# Antibody Fv design against a ribosomal protein L7Ae family protein

Target, a bacterial ribosomal protein L7Ae family protein: MSKGKHIPLRTCIGCGEKKPKRELLRIVRTEDNSISYDPKGKASGRGTYICPKKECLELAIKKKAFSYALKCEISRESLERLKEELEKEITRRGEMVV

Starting Fv, with heavy (HC) and light (LC) chains each numbered sequentially: VH: QVQLVQSGAEVKKPGASVKVSCKASGYTYTSYRVNWMRQAPGQGLEWMGWINTGDGSTTYADKFQGRVTFTLDTSISTAYMELSRLRSDDTAVYYCARDSGLSRFPFIVKWGQGTLVTVSS VL: DVVMTQSPLSLPVTLGQPASISCRSSQSLLGPNGINFLHWYLQKPGQSPQLLIYLESLRAWGVPDRFSGSGSGTDFTLKISRVEAEDVGVYYCMQRLGDRGTFGQGTKLEIK

Predicted structure:
Amino acid sequence: MSKGKHIPLRTCIGCGEKKPKRELLRIVRTEDNSISYDPKGKASGRGTYICPKKECLELAIKKKAFSYALKCEISRESLERLKEELEKEITRRGEMVV
Amino acid sequence: QVQLVQSGAEVKKPGASVKVSCKASGYTYTSYRVNWMRQAPGQGLEWMGWINTGDGSTTYADKFQGRVTFTLDTSISTAYMELSRLRSDDTAVYYCARDSGLSRFPFIVKWGQGTLVTVSS
Amino acid sequence: DVVMTQSPLSLPVTLGQPASISCRSSQSLLGPNGINFLHWYLQKPGQSPQLLIYLESLRAWGVPDRFSGSGSGTDFTLKISRVEAEDVGVYYCMQRLGDRGTFGQGTKLEIK
Repeated sequence: MSKGKHIPLRTCIGCGEKKPKRELLRIVRTEDNSISYDPKGKASGRGTYICPKKECLELAIKKKAFSYALKCEISRESLERLKEELEKEITRRGEMVV
Repeated sequence: QVQLVQSGAEVKKPGASVKVSCKASGYTYTSYRVNWMRQAPGQGLEWMGWINTGDGSTTYADKFQGRVTFTLDTSISTAYMELSRLRSDDTAVYYCARDSGLSRFPFIVKWGQGTLVTVSS
Repeated sequence: DVVMTQSPLSLPVTLGQPASISCRSSQSLLGPNGINFLHWYLQKPGQSPQLLIYLESLRAWGVPDRFSGSGSGTDFTLKISRVEAEDVGVYYCMQRLGDRGTFGQGTKLEIK
């Protein structure tokens, strides 16, 4: 089933902390420049990561870190869709900051 | 649900010490720093310092350096603040609080209910 | 030491009207990528403080959008677009530049 491998580390573009890739949410830019959450972590394209925390999502948005990391312009509409998608996943995982 | 539950109110005489406990639940304890604040009656908030629950390192505000000690018992997810050589102007509500868990972006997020410490002759 | 100065210290407001609280720091709180290390807390009567705004303008979970934060560097503002009865309490700004923190003196908001 699973293999005994080291889990590679990735940097959260919100808070800047390095964490195991499995603990992070992956956001991907596909060939058509679509931006979306990649729940399985296997989508083709340039990817970036955030912690599953609302604060890290809000930080990444405030810093314009998605555009920088994914090397593309992101429309307001695309960013709002992404934000809603990620907020649902953050809520589903039960990590909320009050 | 994140909770920080503090020990009950204390009455102390000048010159004594007090130790306030702060038990955390609902999150990974070692991933978040614990801050301590106090508030004298009718006065504003005052930051006392923090302890890193991962490695036990501390930072104390200059005003309290030498009188305050923060400690941990990670086996029961509990932080302690001990203030020695109490004076009447140490009468205050003492708060513990969990930090953001973002080492580059620290801010206080969740507060305990407060512990009244009264120092009277 | 970073000194935080709030004004006004007392703020009586008519229900439904806007309110504005100023916070000024003795040092710039602007960090990398345009992030300001300035936070706002509300302490309602008889309660522990609660996080309202973090990193200058980001609302904490459950905070209504009638609360907004703005400013940069040394000058910051908290605004309430329409004051409600539940907004009564003492508002504190706090800086967390580096590993130390400083609160402002507090602003007591009351319904007049």

All structures and binding outcomes here are predictions from modeled interfaces, not measurements.

## CDR-H3 and the neighboring light chain

The first candidate is HC S103→N/LC Y54→N, and predicted affinity decreases sharply. In the baseline, the best design so far, HC S103 hydrogen-bonds to target E17 and the framework residue LC Y54 rests against target E55. The mutant cannot be placed reliably, so its contacts are unknown.

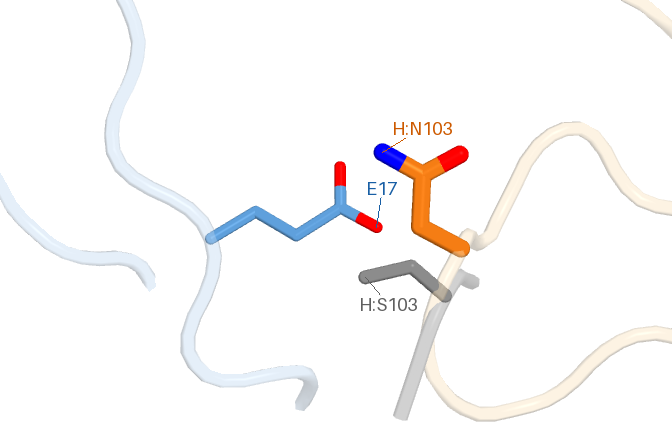
HC S103→N beside target E17, with the old side chain gray, the new one orange and the target blue. Only one of the repeated predictions is pictured each time, with dashes for its possible hydrogen bonds; the text counts only contacts that most of the models share.

With HC L102→P/HC R104→Y/HC F107→Y/LC N33→F, predicted affinity decreases greatly. The original residues touch target C15, G16, E55 and K63, respectively. No dependable complex emerges, and the loss cannot be assigned to any one mutation.

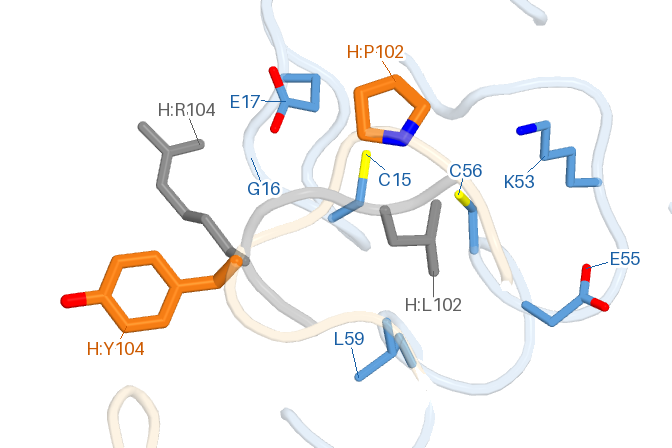
HC R104→Y/HC L102→P, overlaid on the baseline pose near target C15, G16 and E17.

HC S100→L/LC S57→G brings a large decrease in predicted affinity. HC S100 only grazes target K53, while LC S57 hydrogen-bonds to target K62. Leucine may crowd its site, and glycine gives up a hydroxyl, but there is no trustworthy model to check either explanation.

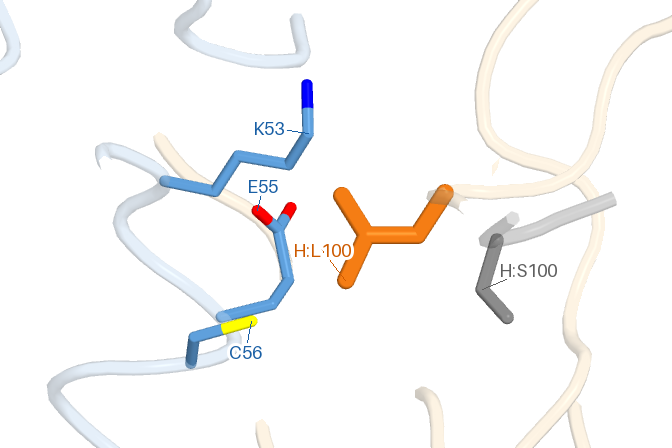
HC S100→L near target K53, E55 and C56.

## Light-chain loops along the target helix

For LC L58→H alone, predicted affinity decreases steeply. This CDR-L2 leucine lies against target E58 and K62, whose side chains have nonpolar stems beneath their charged tips. A flat, more polar histidine plausibly fits those stems poorly, although the mutant's placement is uncertain.

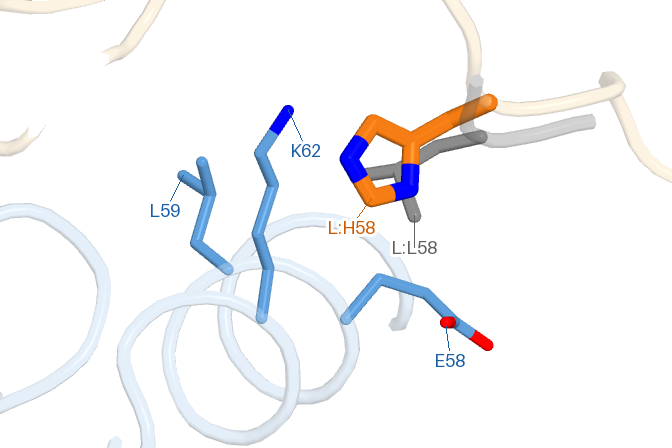
LC L58→H near target E58, L59 and K62.

The next candidate is LC N33→D, and predicted affinity increases. The CDR-L1 asparagine already touches target K63. Aspartate keeps that contact and adds a salt bridge, probably helping because it supplies a complementary charge with little change in shape. This candidate becomes the baseline.

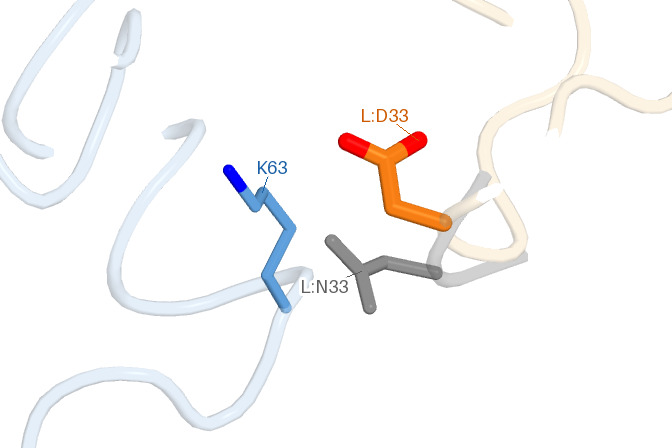
LC N33→D beside target K63.

At the same position, LC D33→Y decreases predicted affinity. Tyrosine still lies against target K63 but cannot form the salt bridge. LC I35 also loses contact with target L59 and K63, and HC S103 loses a backbone hydrogen bond to target E17. A new salt bridge from HC R104 to target E17 apparently does not compensate, and LC D33 stays.

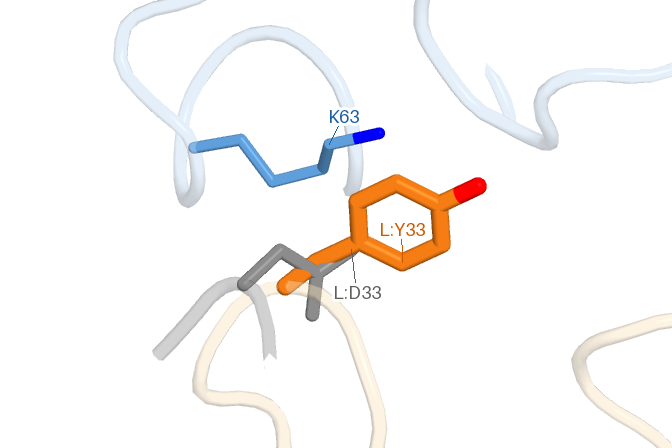
LC D33→Y beside target K63.

## The CDR-H3 tip and CDR-L2

Under HC L102→Y/HC F105→M/LC Y54→H/LC L58→K, predicted affinity decreases sharply. In the baseline, HC L102 and F105 cover target C15, with F105 also reaching target L59. LC Y54 meets target E55, and LC L58 meets target E58 and K62. Reshaping so much packing may spoil the fit, but the new contacts cannot be established.

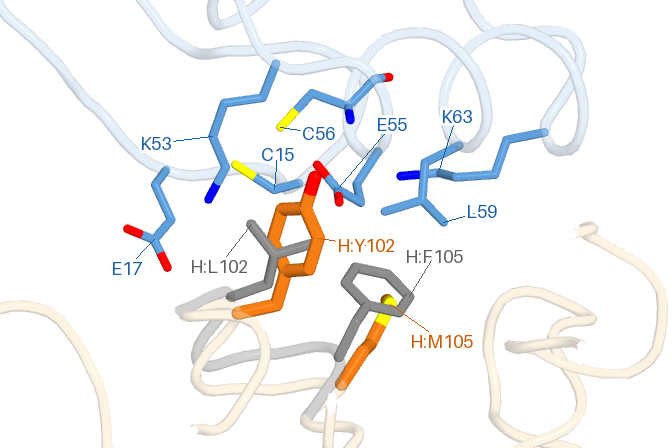
HC L102→Y/HC F105→M, overlaid on the baseline pose near target C15, E55 and L59.

HC S103→Y/HC F105→W/LC D33→R/LC L58→H gives a large decrease in predicted affinity. Bulkier residues replace those facing target E17, C15 and L59, and a positive charge replaces the acidic partner of target K63. Crowding and repulsion are both plausible, though no reliable complex shows them. The histidine is also unfavorable when tried alone.

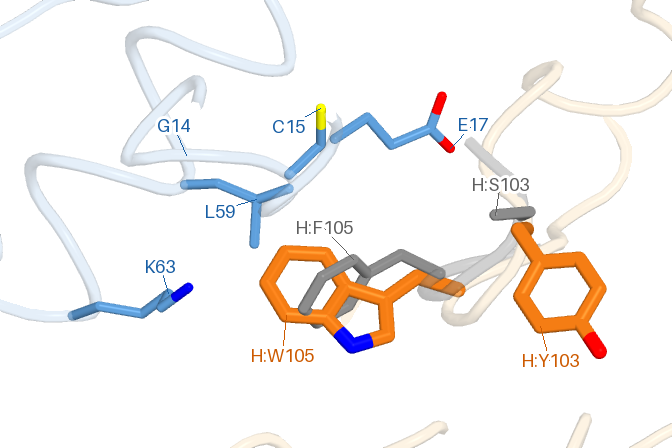
HC F105→W/HC S103→Y, overlaid on the baseline pose near target C15, E17 and L59.

When HC R104→Y/LC L58→H is tried, predicted affinity decreases greatly. The baseline arginine touches target G16 and hydrogen-bonds to its backbone, while the leucine meets target E58 and K62. The new binding mode is unresolved. Since the histidine could account for the loss by itself, this says little about HC position 104.

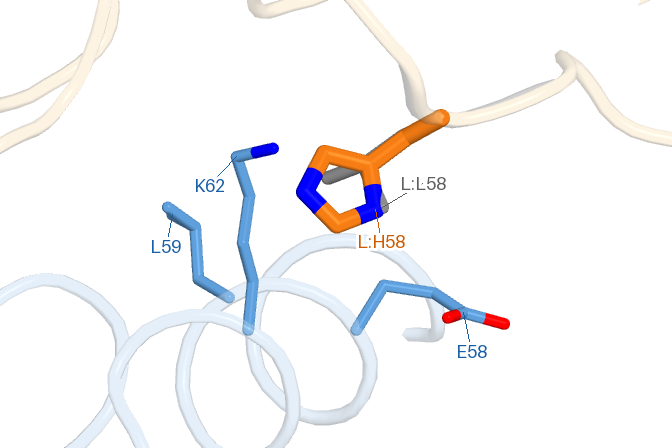
LC L58→H, overlaid on the baseline pose near target E58, L59 and K62.

With HC F105→Y/LC L58→I, predicted affinity increases. Tyrosine preserves the ring's contacts with target C15 and L59 and adds a hydrogen bond to target K63. Isoleucine keeps an aliphatic surface against target E58 and K62, while elsewhere HC S103 loses its backbone hydrogen bond to target E17. The added hydroxyl is a plausible source of the gain, but neither mutation is tested alone. Both enter the baseline.

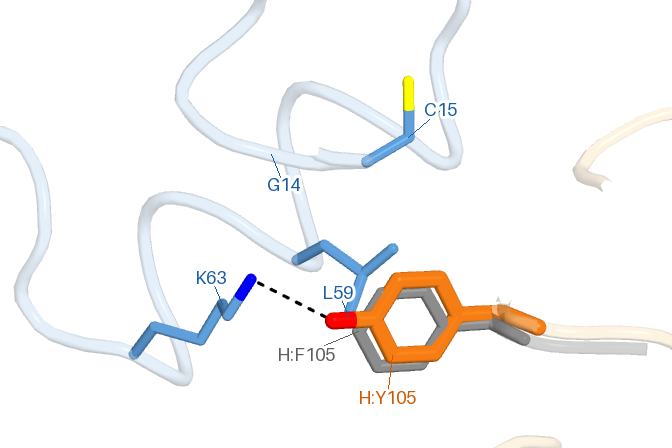
HC F105→Y among target G14, C15, L59 and K63.

## Around target E17 and the outer loops

The candidate HC Y29→F/HC S103→P/LC S57→D/LC G101→Y increases predicted affinity. Proline trades serine's hydrogen bond to target E17 for a packing contact and may stiffen CDR-H3. Aspartate turns the hydrogen bond with target K62 into a salt bridge, again pairing an acid with a helix lysine. HC position 29 and LC position 101 make no persistent target contact before or after, and LC I35 loses touch with target L59. The contributions cannot be separated, and all four mutations carry forward.

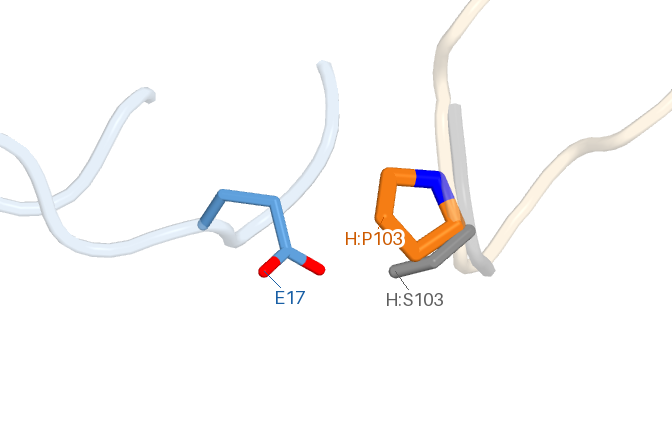
HC S103→P beside target E17.

Following HC G26→Y/HC R104→Y, predicted affinity decreases. In this baseline HC R104 forms a salt bridge with target E17, whereas tyrosine only lies against target G16 and E17. The hydrogen bond from HC Y32 to target K53 disappears too, as does the contact between HC V109 and target V97. HC position 26 has no lasting contact either way, so the lost charge pair is a likely, though unisolated, cause.

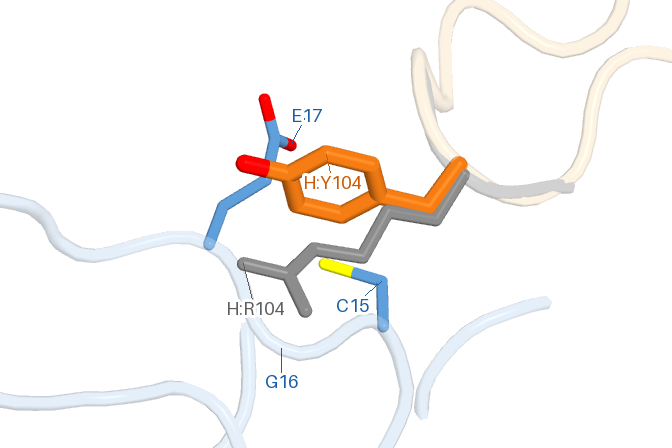
HC R104→Y near target C15, G16 and E17.

HC P103→S/LC I35→F produces a decrease in predicted affinity. Serine regains its hydrogen bonds to target E17, and phenylalanine reaches target L59, K62 and K63, where isoleucine touches only K62. However, the salt bridges from HC R104 to target E17 and from LC E56 to target K62 are lost. These charge pairs seem to be worth more than the added contacts.

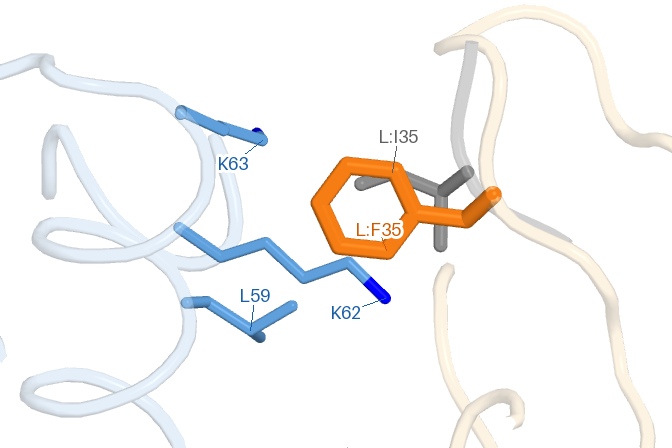
LC I35→F near target L59, K62 and K63.

For HC Y32→N/HC L102→G/HC R104→V/LC I35→L, the decrease in predicted affinity is large. In the baseline, the tyrosine hydrogen-bonds to target K53 and E95, the leucine covers target C15, the arginine pairs with target E17, and the isoleucine touches target K62. The shorter HC residues may fail to reach their partners, but the model is too uncertain to confirm it.

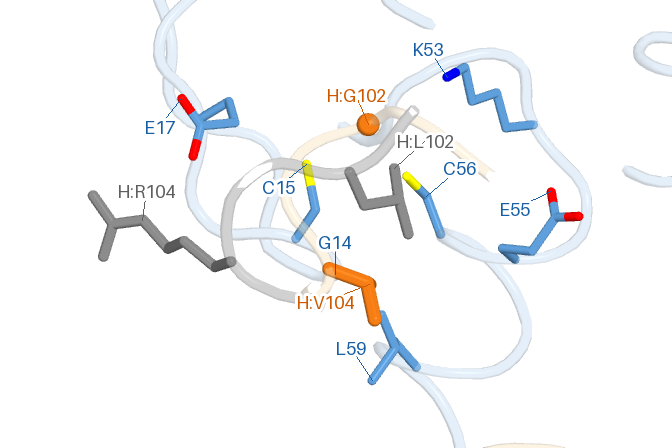
HC L102→G/HC R104→V, overlaid on the baseline pose near target C15, E17 and K53.

HC S57→D leaves predicted affinity essentially unchanged. Neither residue at this CDR-H2 position engages the target consistently, so the added charge appears to have no partner. The baseline keeps serine.

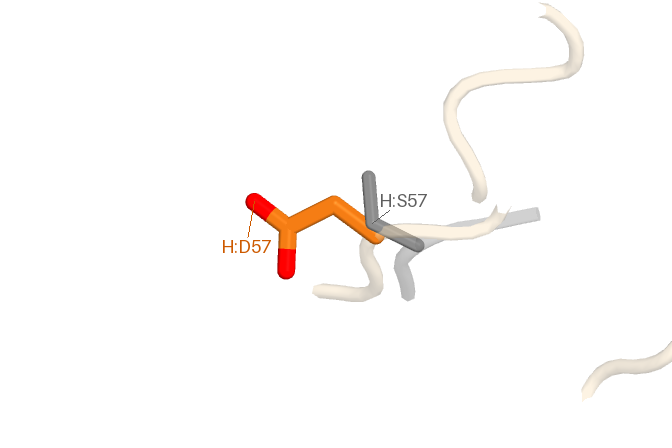
HC S57→D, with no target residue close enough to draw.

## The whole interface

The best design carries HC Y29→F/HC S103→P/HC F105→Y and LC N33→D/LC S57→D/LC L58→I/LC G101→Y. Its predicted affinity is far above that of the starting Fv, and its interface is modeled with confidence.

Final sequences: VH: QVQLVQSGAEVKKPGASVKVSCKASGYTFTSYRVNWMRQAPGQGLEWMGWINTGDGSTTYADKFQGRVTFTLDTSISTAYMELSRLRSDDTAVYYCARDSGLPRYPFIVKWGQGTLVTVSS VL: DVVMTQSPLSLPVTLGQPASISCRSSQSLLGPDGINFLHWYLQKPGQSPQLLIYLEDIRAWGVPDRFSGSGSGTDFTLKISRVEAEDVGVYYCMQRLGDRYTFGQGTKLEIK

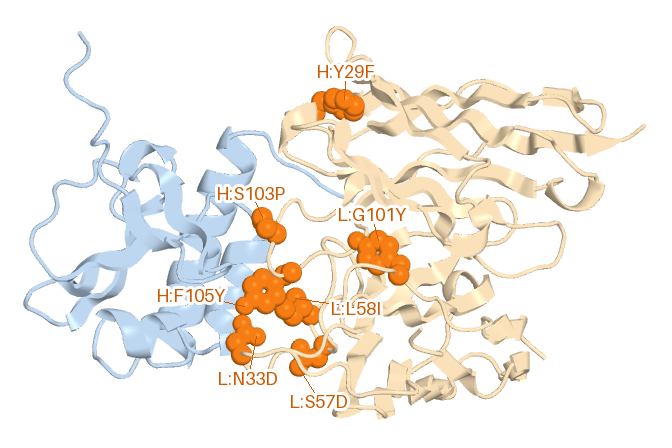
The final complex, with the target pale blue, the binder pale orange and side chains that differ from the start as orange spheres.

The predictions favor acidic side chains facing the target's helix lysines: LC D33 at target K63, and LC E56 and D57 at target K62. Of these, only LC D33 has its benefit isolated. In the opposite pairing, HC R104 and R98 meet target E17 and E95, with HC Y32 hydrogen-bonding to target K53 and E95.

For packing, the favored design places HC L102 and Y105 over target C15, with the tyrosine also reaching target L59 and K63. It has a compact HC P103 beside target E17, aromatic HC F107 and LC Y54 against target E55, and a branched aliphatic residue at LC position 58.

The predictions argue against histidine at LC position 58 and against trading salt bridges for aromatic bulk. Combinations that replace HC L102 or LC Y54 also fare poorly, though individual blame is uncertain, and the acid added away from the target brings no predicted gain.